Substitutions in a nanobody designed against FliS

The target is FliS from Alteromonadales, a flagellar secretion chaperone. The site is a helical surface that mixes hydrophobic side chains with polar and charged ones, including several glutamates.

Target sequence: MANAYSRAYQKESVKSRLAGADSYTIISMLMQGALERLARGKGCIERNDLAGKSEHLSKASSIILALMESLDHSEGQEVTQNLASLYEYMNGRITDASIEKSVEPLVEVMTLMSEIKGAWEAIPRDEVEKALSMQMQRG

Starting nanobody sequence: EVQLVESGGGLVQPGRSLTLSCAASGSISAIDRMGWYRQAPGKQRELVAAIVSRAPNYADSVKGRFTISRDNAKNSIYLQMNSLRPEDTALYYCARSSILRPGETYWGQGTQVTVSS

Modelled complex:
């Protein structure tokens, strides 16, 4: 049976056909981008750089929203609902960090994103190729 | 292989408190969903409380009385049960599941909680 996580972001495949990159690479890049923006926003809070904080945390939040909106709920998978709820929580914690000017919620979000990204990148290659083949069949 | 060991159950009088503990044999991932379920004789197993990261949720019947928490350094979760009632009598199970593979749920053996005078 195909890994449900490997198919969770099948909406992103439409965008990747235009860019020439596969959906698994695009999702990995988004996850890495979010981590980089969170780390920079954390540094901005530590330096009291309010403009930098707002810029980087807003971009991190937008990336997480893009990950959430790229989820394919058409199969009714519990994993996609779990991820959507987790992304909503993470964006709430980014907002908390920005309002409170505190780094603790960002460390929490970075930990969560690192675990999500690690699991994504640990999917066996044959499962990745199977999911990409299924996306091609859907058009 | 992940093992979950519950402890802290016992016989208590109504209105008293207990703390249940669940120790995992391996690391608990920040995105693992950890939970407490209970099963009274002749009833189906039901969710009591669950937690992902720092975000708990509770069954309506225990809200305000029970608190779930996790300590990742100790690979443990806890259930603080206050204002216990006879209807809380059940075998309480610790559960661990991956939010990314929900069909992969691991269960402990359970710890008995009996609330009676």
């Amino acid at each position: 049976m195909a890994n449900a996580y490997s198919r969770a972001y099948q909406k992103e495949s439409v965008k990747s056909r235009l860019a020439g990159a596969d959906s698994y690479t695009i999702i990995s890049m988004l996850m890495q981008g979010a981590l980089e923006r969170l780390a920079r926003g954390k540094g901005c809070i530590e330096r009291n750089d309010l403009a930098g904080k707002s810029e980087h945390l807003s971009k991190a939040s937008s990336i997480i929203l893009a990950l959430m909106e790229s989820l394919d709920h058409s199969e009714g998978q519990e994993v996609t609902q779990n991820l959507a709820s987790l992304y909503e929580y993470m964006n709430g914690r980014i907002t908390d960090a920005s309002i409170e000017k505190s780094v603790e919620p960002l460390v929490e979000v970075m930990t969560l994103m690192s675990e999500i990204k690690g699991a994504w990148e640990a999917i066996p290659r044959d499962e990745v190729e199977k999911a990409l083949s299924m996306q091609m069949q859907r058009g | 292989e992940v093992q979950l060991v519950e402890s802290g159950g016992g016989l208590v009088q109504p209105g008293r408190s207990l703390t249940l503990s669940c120790a995992a044999s391996g690391s608990i991932s920040a995105i693992d969903r950890m939970g407490w379920y209970r099963q009274a004789p002749g009833k189906q197993r039901e969710l009591v409380a669950a937690i992902v990261s720092r975000a708990p949720n509770y069954a309506d019947s225990v809200k305000g009385r029970f608190t779930i928490s996790r300590d990742n350094a100790k690979n443990s979760i806890y259930l603080q049960m206050n204002s216990l009632r006879p209807e809380d009598t059940a075998l309480y199970y610790c559960a661990r599941s991956s939010i990314l593979r929900p069909g992969e749920t691991y269960w402990g053996q359970g710890t008995q909680v009996t609330v009676s005078s």

Residues are numbered sequentially along each chain, with no antibody numbering scheme, and CDR1, CDR2 and CDR3 are the nanobody's three binding loops. Every structure here, and every gain, loss or lack of change, is computed rather than measured. Each trial makes one substitution in the parent, the best design up to that point, and is compared with it.

In the binder's CDR3, L100 rests against target Y5, V79 and L83. What does L100W do? It is expected to hurt greatly, and the starting design remains the parent. The variant cannot be placed on the target with confidence, so its contacts are uncertain. Tryptophan is hydrophobic, but its rigid double ring may be too large for the space that leucine occupies.

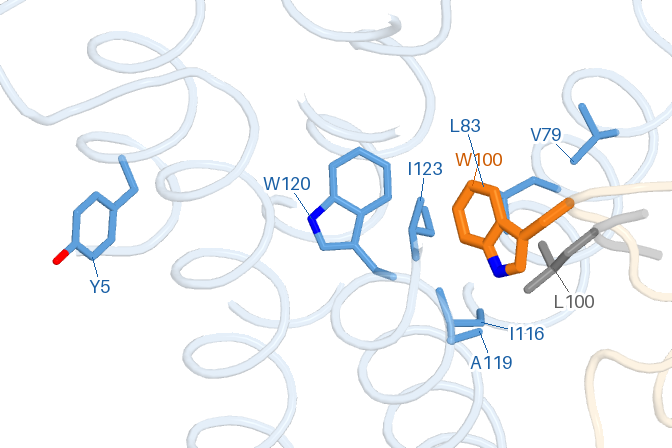
L100W is shown among target residues including Y5, V79, L83 and W120, with the old side chain gray, the new one orange and the target's residues blue. In every panel, a dashed line is a polar contact in that particular model; the text goes by what most predictions agree on, which may be fewer bonds.

A55 in the binder's CDR2 touches target Y89. How does A55K fare? The calculation strongly favors it, and this variant becomes the parent. K55 lies against the same tyrosine and finds no new partner, so the contacts alone do not explain the size of the gain. Possibly its long chain covers the ring better than a methyl group does, and its positive charge may suit the generally acidic site.

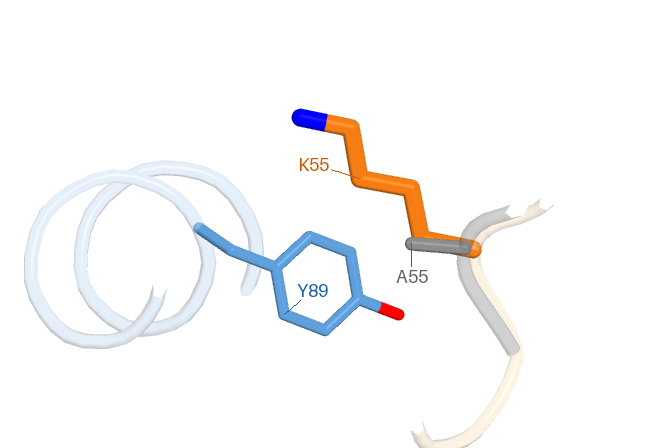
A55K is shown with target Y89.

Binder L100 still contacts target Y5, V79 and L83. What happens with L100I, which exchanges leucine for its isomer? The substitution is strongly disfavored, so leucine stays. I100 keeps Y5 and V79 but loses L83. Because isoleucine branches closer to the backbone, the likely lesson is that shape matters here even when size and hydrophobicity are matched.

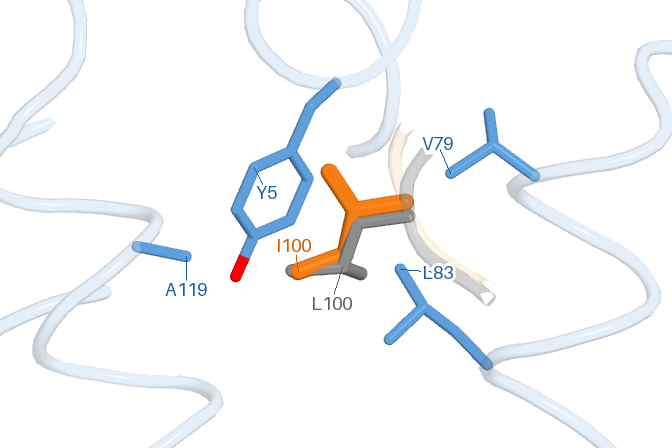
L100I is shown with target Y5, V79, L83 and A119.

R33 in the binder's CDR1 only grazes target E78 and N82. What is the effect of R33Q? It is expected to hurt and is not kept. Q33 has no consistent contact with the target, although binder K55 gains a hydrogen bond to target S85. Arginine may offer an attraction to E78 that needs little direct contact and that neutral glutamine cannot supply.

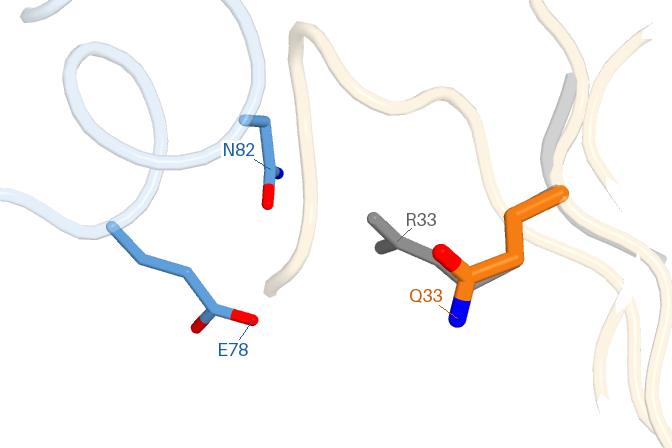
R33Q is shown with target E78 and N82.

Binder S29, also in CDR1, forms a hydrogen bond with target E115. How does S29R compare? It is favored by the calculation, and the parent now carries both S29R and A55K. R29 itself only brushes E115, but its neighbors gain contacts: binder A30 settles against target L112, and the backbones of binder A30 and I31 both hydrogen-bond to E115. The benefit may therefore come from the way the loop sits, perhaps aided by a positive charge near the glutamate.

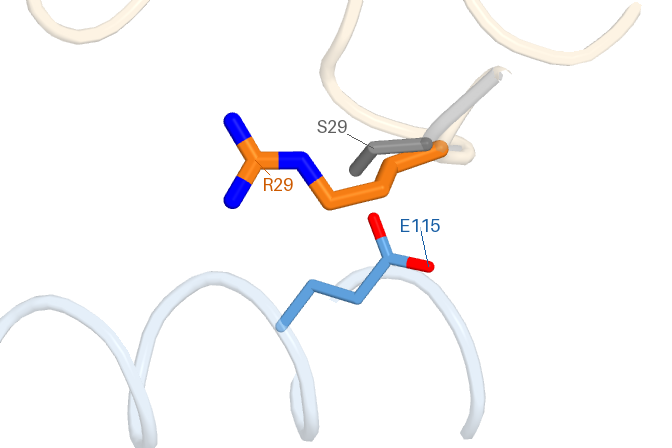
S29R is shown with target E115.

Binder I31 now lies against target E115 and bonds to it through the backbone. What follows from I31R? This substitution is expected to hurt badly, and the parent is unchanged. The nanobody is modelled in a different pose, where R31 forms a salt bridge with target E88. Isoleucine probably helps seat CDR1 in a way that a long, charged side chain does not. A new salt bridge can accompany a poorer interface overall.

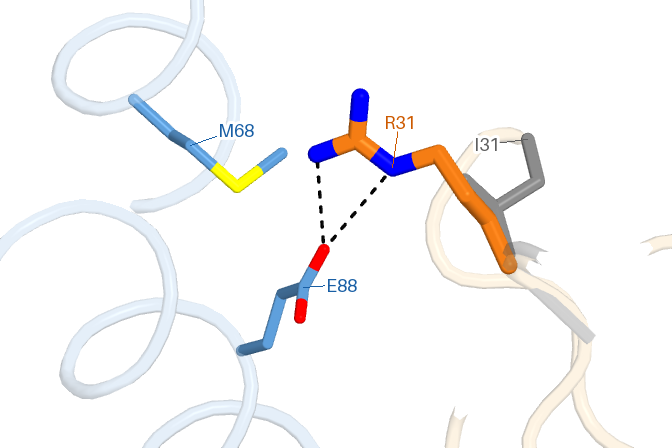
I31R is shown with target M68 and E88, with the parent overlaid on the variant's pose.

In CDR2, binder S53 hydrogen-bonds to target E108 and touches L112. What does S53A change? The calculation strongly disfavors it, so serine is retained. A53 still touches L112, but the bond to E108 is gone, and binder R54 no longer packs against target E104. Since alanine lacks only serine's hydroxyl, that group appears to anchor this part of the loop.

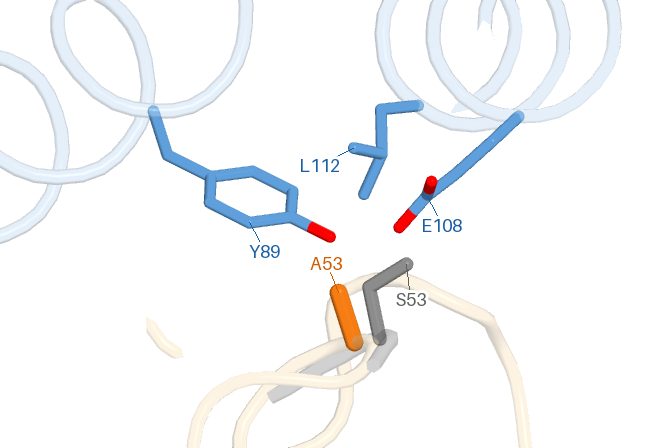
S53A is shown with target Y89, E108 and L112.

Binder I99 in CDR3 contacts target N82 and L86, and its backbone hydrogen-bonds to N82. Where does I99V leave the design? It is expected to make little difference, and the parent keeps isoleucine. V99 preserves both interactions with N82 but no longer reaches L86. That contact seems dispensable when the side chain remains compact, branched and hydrophobic.

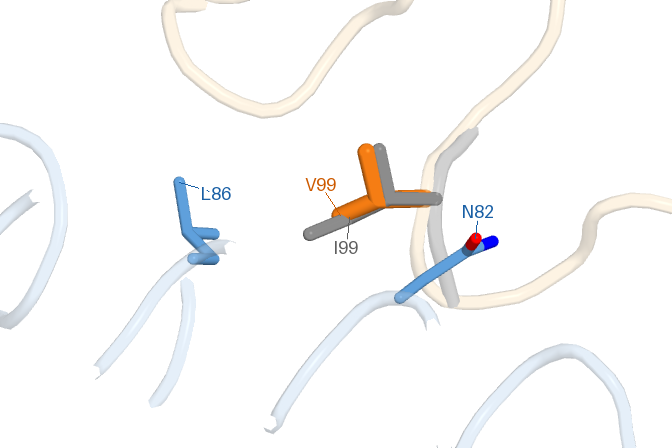
I99V is shown with target N82 and L86.

In the current parent, binder L100 sits against target Y5 and L83. How does L100R turn out? It is heavily disfavored and is set aside. The nanobody adopts another pose, with R100 in a salt bridge to target E69. A plausible reading is that the hydrophobic patch cannot compensate for burying a charge, so the original arrangement gives way.

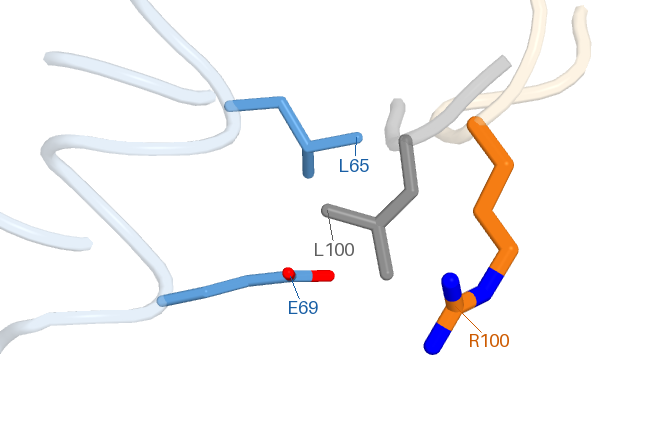
L100R is shown with target L65 and E69, with the parent overlaid on the variant's pose.

What if the same leucine, next to target Y5 and L83, undergoes L100F? The change is expected to hurt, and L100 stays. F100 keeps L83 and reaches target I116 and A119, but it gives up Y5, while binder I99 loses target L86. The ring seems to fit the hydrophobic patch only by altering how CDR3 packs, and its new partners apparently do not repay that cost.

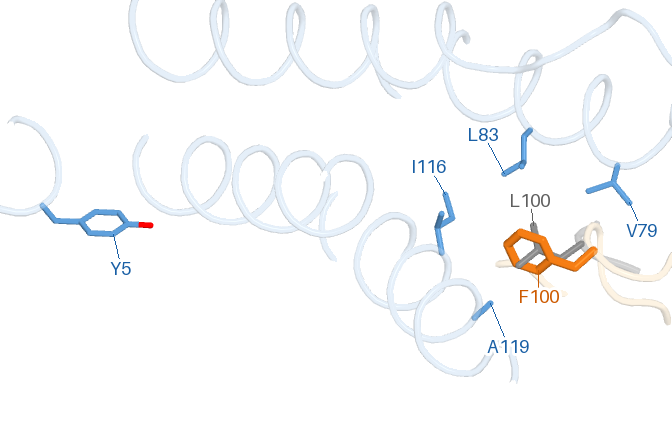
L100F is shown with target Y5, V79, L83, I116 and A119.

And what does L100D do at this contact with target Y5 and L83? The calculation disfavors it by a wide margin, leaving the parent as it is. No reliable pose emerges. Aspartate is short and charged, so it probably sacrifices leucine's hydrophobic packing while being costly to remove from water.

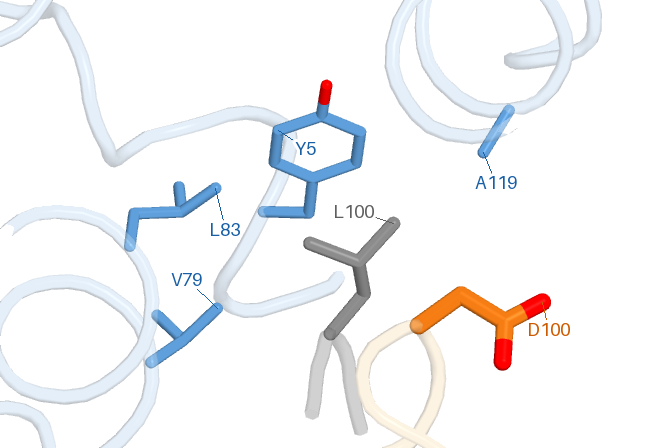
L100D is shown with target Y5, V79, L83 and A119, with the variant overlaid on the parent's pose.

Binder K55 lies against target Y89. What comes of K55G? It is expected to hurt substantially, so lysine remains. G55 makes no lasting contact, and binder R54 loses both its packing and its salt bridge with target E104. Salt bridges appear from binder R29 to target E115 and from binder R33 to target E78, without rescuing the design. Lysine and alanine both touch Y89, which suggests that a side chain here steadies CDR2. Glycine's flexibility may loosen the loop further.

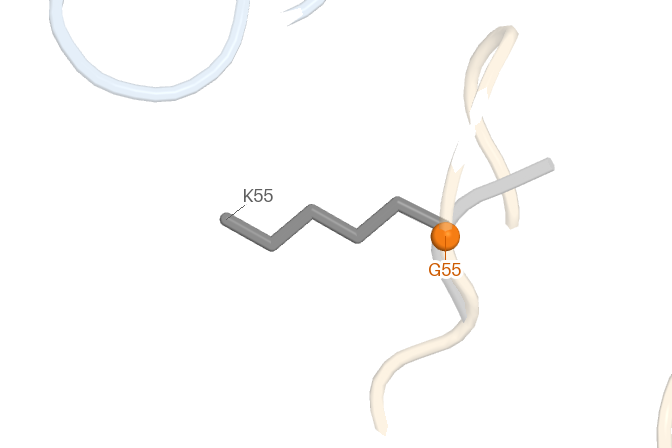
K55G is shown with the parent overlaid on the variant's pose and no target residue near enough to draw.

Binder A30 touches target L112 and makes a backbone hydrogen bond to E115. How does the design respond to A30S? The substitution is strongly disfavored and is not carried forward. S30 holds the backbone bond but loses L112. The added hydroxyl probably makes this small side chain too polar to sit comfortably against the leucine.

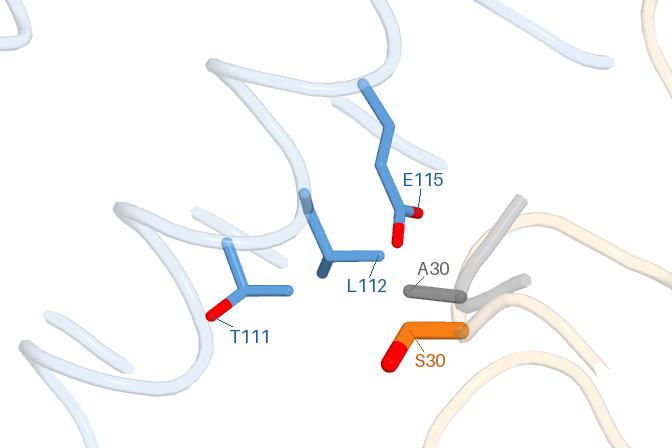
A30S is shown with target T111, L112 and E115.

Binder I99 packs against target N82 and L86, with its backbone bonded to N82. What is the result of I99Y? It is expected to hurt, and isoleucine is kept. Y99 makes the same set of contacts, so these do not explain the decline. Given that valine is tolerated, the position may prefer a compact aliphatic side chain to a bulky aromatic one.

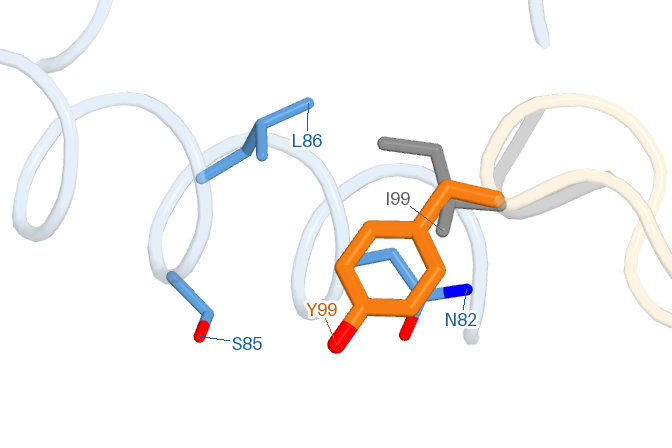
I99Y is shown with target N82, S85 and L86.

Back in CDR1, binder A30 meets target L112 and bonds through its backbone to E115. What does A30R bring? It is sharply disfavored by the calculation, and alanine stays. The variant's placement is too uncertain to assign contacts. Although E115 offers an opposite charge nearby, arginine may simply lack room. Together with A30S, this points to a preference for a small, nonpolar residue.

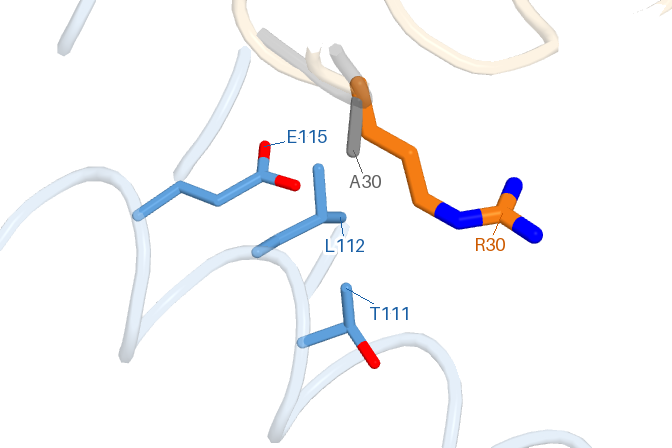
A30R is shown with target T111, L112 and E115.

Binder S53 bonds to target E108 while resting on L112. How does S53V perform? It is expected to hurt severely, and the parent stands. The calculation gives no dependable pose for this variant. Like alanine, valine cannot supply the side-chain hydrogen bond, and its branching may also crowd the site.

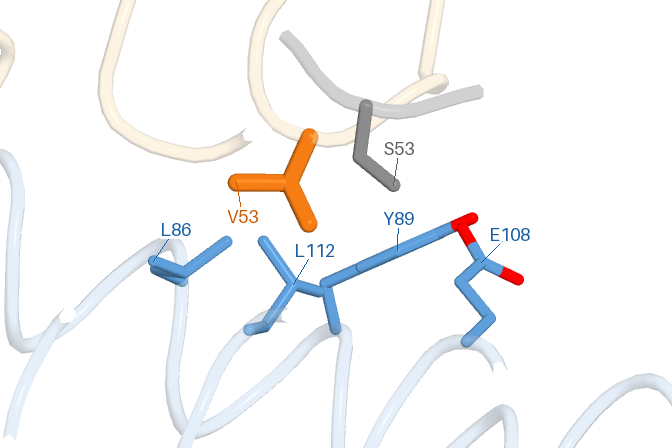
S53V is shown with target L86, Y89, E108 and L112, with the variant overlaid on the parent's pose.

P102 in the binder's CDR3 lies against target E78 and V79. What happens with P102Y? The calculation strongly disfavors the change, so proline is retained. Y102 loses E78 and makes only glancing contact with V79. Proline's compact ring probably both fits this surface and restrains the loop's backbone, roles that tyrosine is poorly shaped to fill.

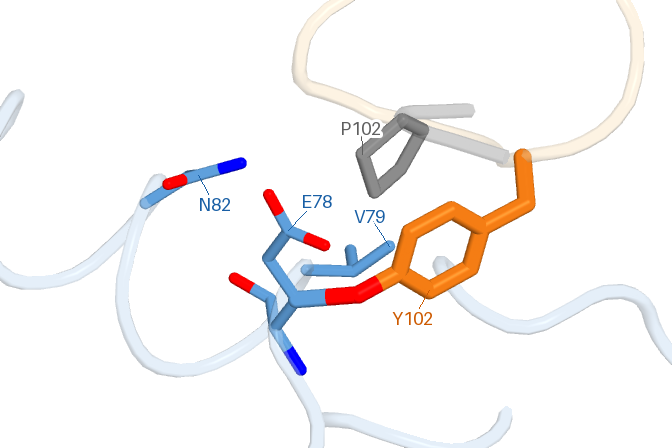
P102Y is shown with target E78, V79 and N82.

What does S53G do, given that the binder's serine hydrogen-bonds to target E108 and contacts L112? It is expected to hurt greatly and is not adopted. The pose shifts, leaving G53 just brushing target Y89. Binder A30 moves from target L112 to Y89, binder I31 meets target L86, and both lose their backbone bonds to target E115, which instead forms a salt bridge with binder R29. Alanine, valine and glycine all lack the hydroxyl and all fare poorly, supporting the idea that the bond to E108 helps position the nanobody.

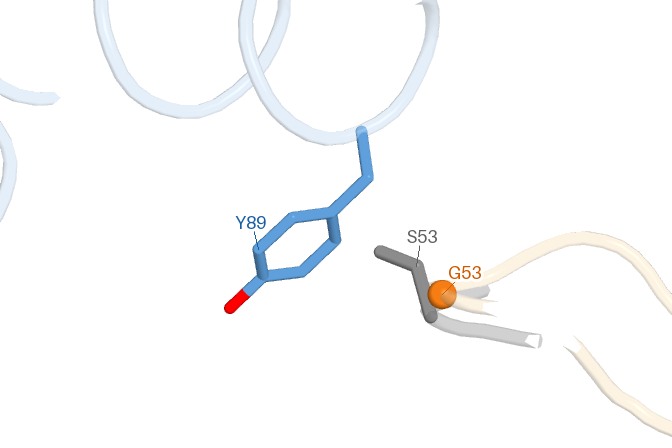
S53G is shown with target Y89, with the parent overlaid on the variant's pose.

The best design overall carries S29R and A55K. The calculation strongly favors it over the start, and its interface is predicted with confidence.

Final nanobody sequence: EVQLVESGGGLVQPGRSLTLSCAASGSIRAIDRMGWYRQAPGKQRELVAAIVSRKPNYADSVKGRFTISRDNAKNSIYLQMNSLRPEDTALYYCARSSILRPGETYWGQGTQVTVSS

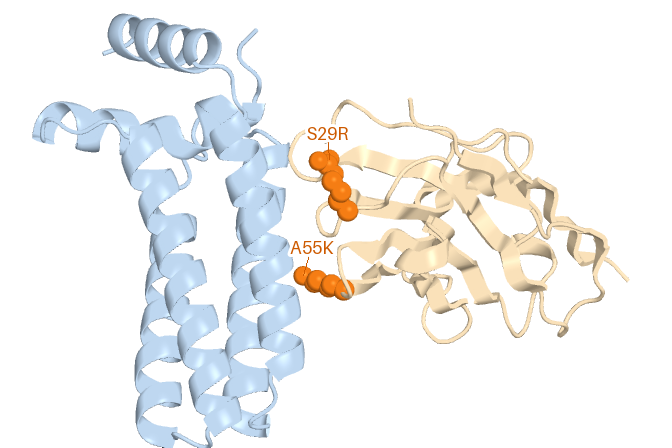
The whole final complex is shown with the target pale blue, the binder pale orange and the side chains from S29R and A55K as orange spheres.

The predictions favor a binder that engages this FliS surface with all three loops. In CDR1, they favor a small, nonpolar A30 against target L112, isoleucine at 31, and backbone hydrogen bonds from both to target E115. Arginine is preferred to serine at 29 and to glutamine at 33, each near a target glutamate. In CDR2, they favor the hydroxyl of S53 for target E108 and lysine at 55 against target Y89. Binder R54 pairs with target E104, though no trial tests it directly. In CDR3, they favor leucine at 100 against target Y5 and L83, proline at 102 against target E78 and V79, and isoleucine or valine at 99, whose backbone bonds to target N82.

The changes to avoid, according to the calculation, are charge, extra bulk or altered branching at binder position 100, polar or large residues at 30, arginine at 31, loss of the hydroxyl at 53, glycine at 55, and tyrosine at 99 or 102. Added positive charge is expected to help on this acidic surface only where it leaves the close packing and hydrogen bonding of the loops well seated.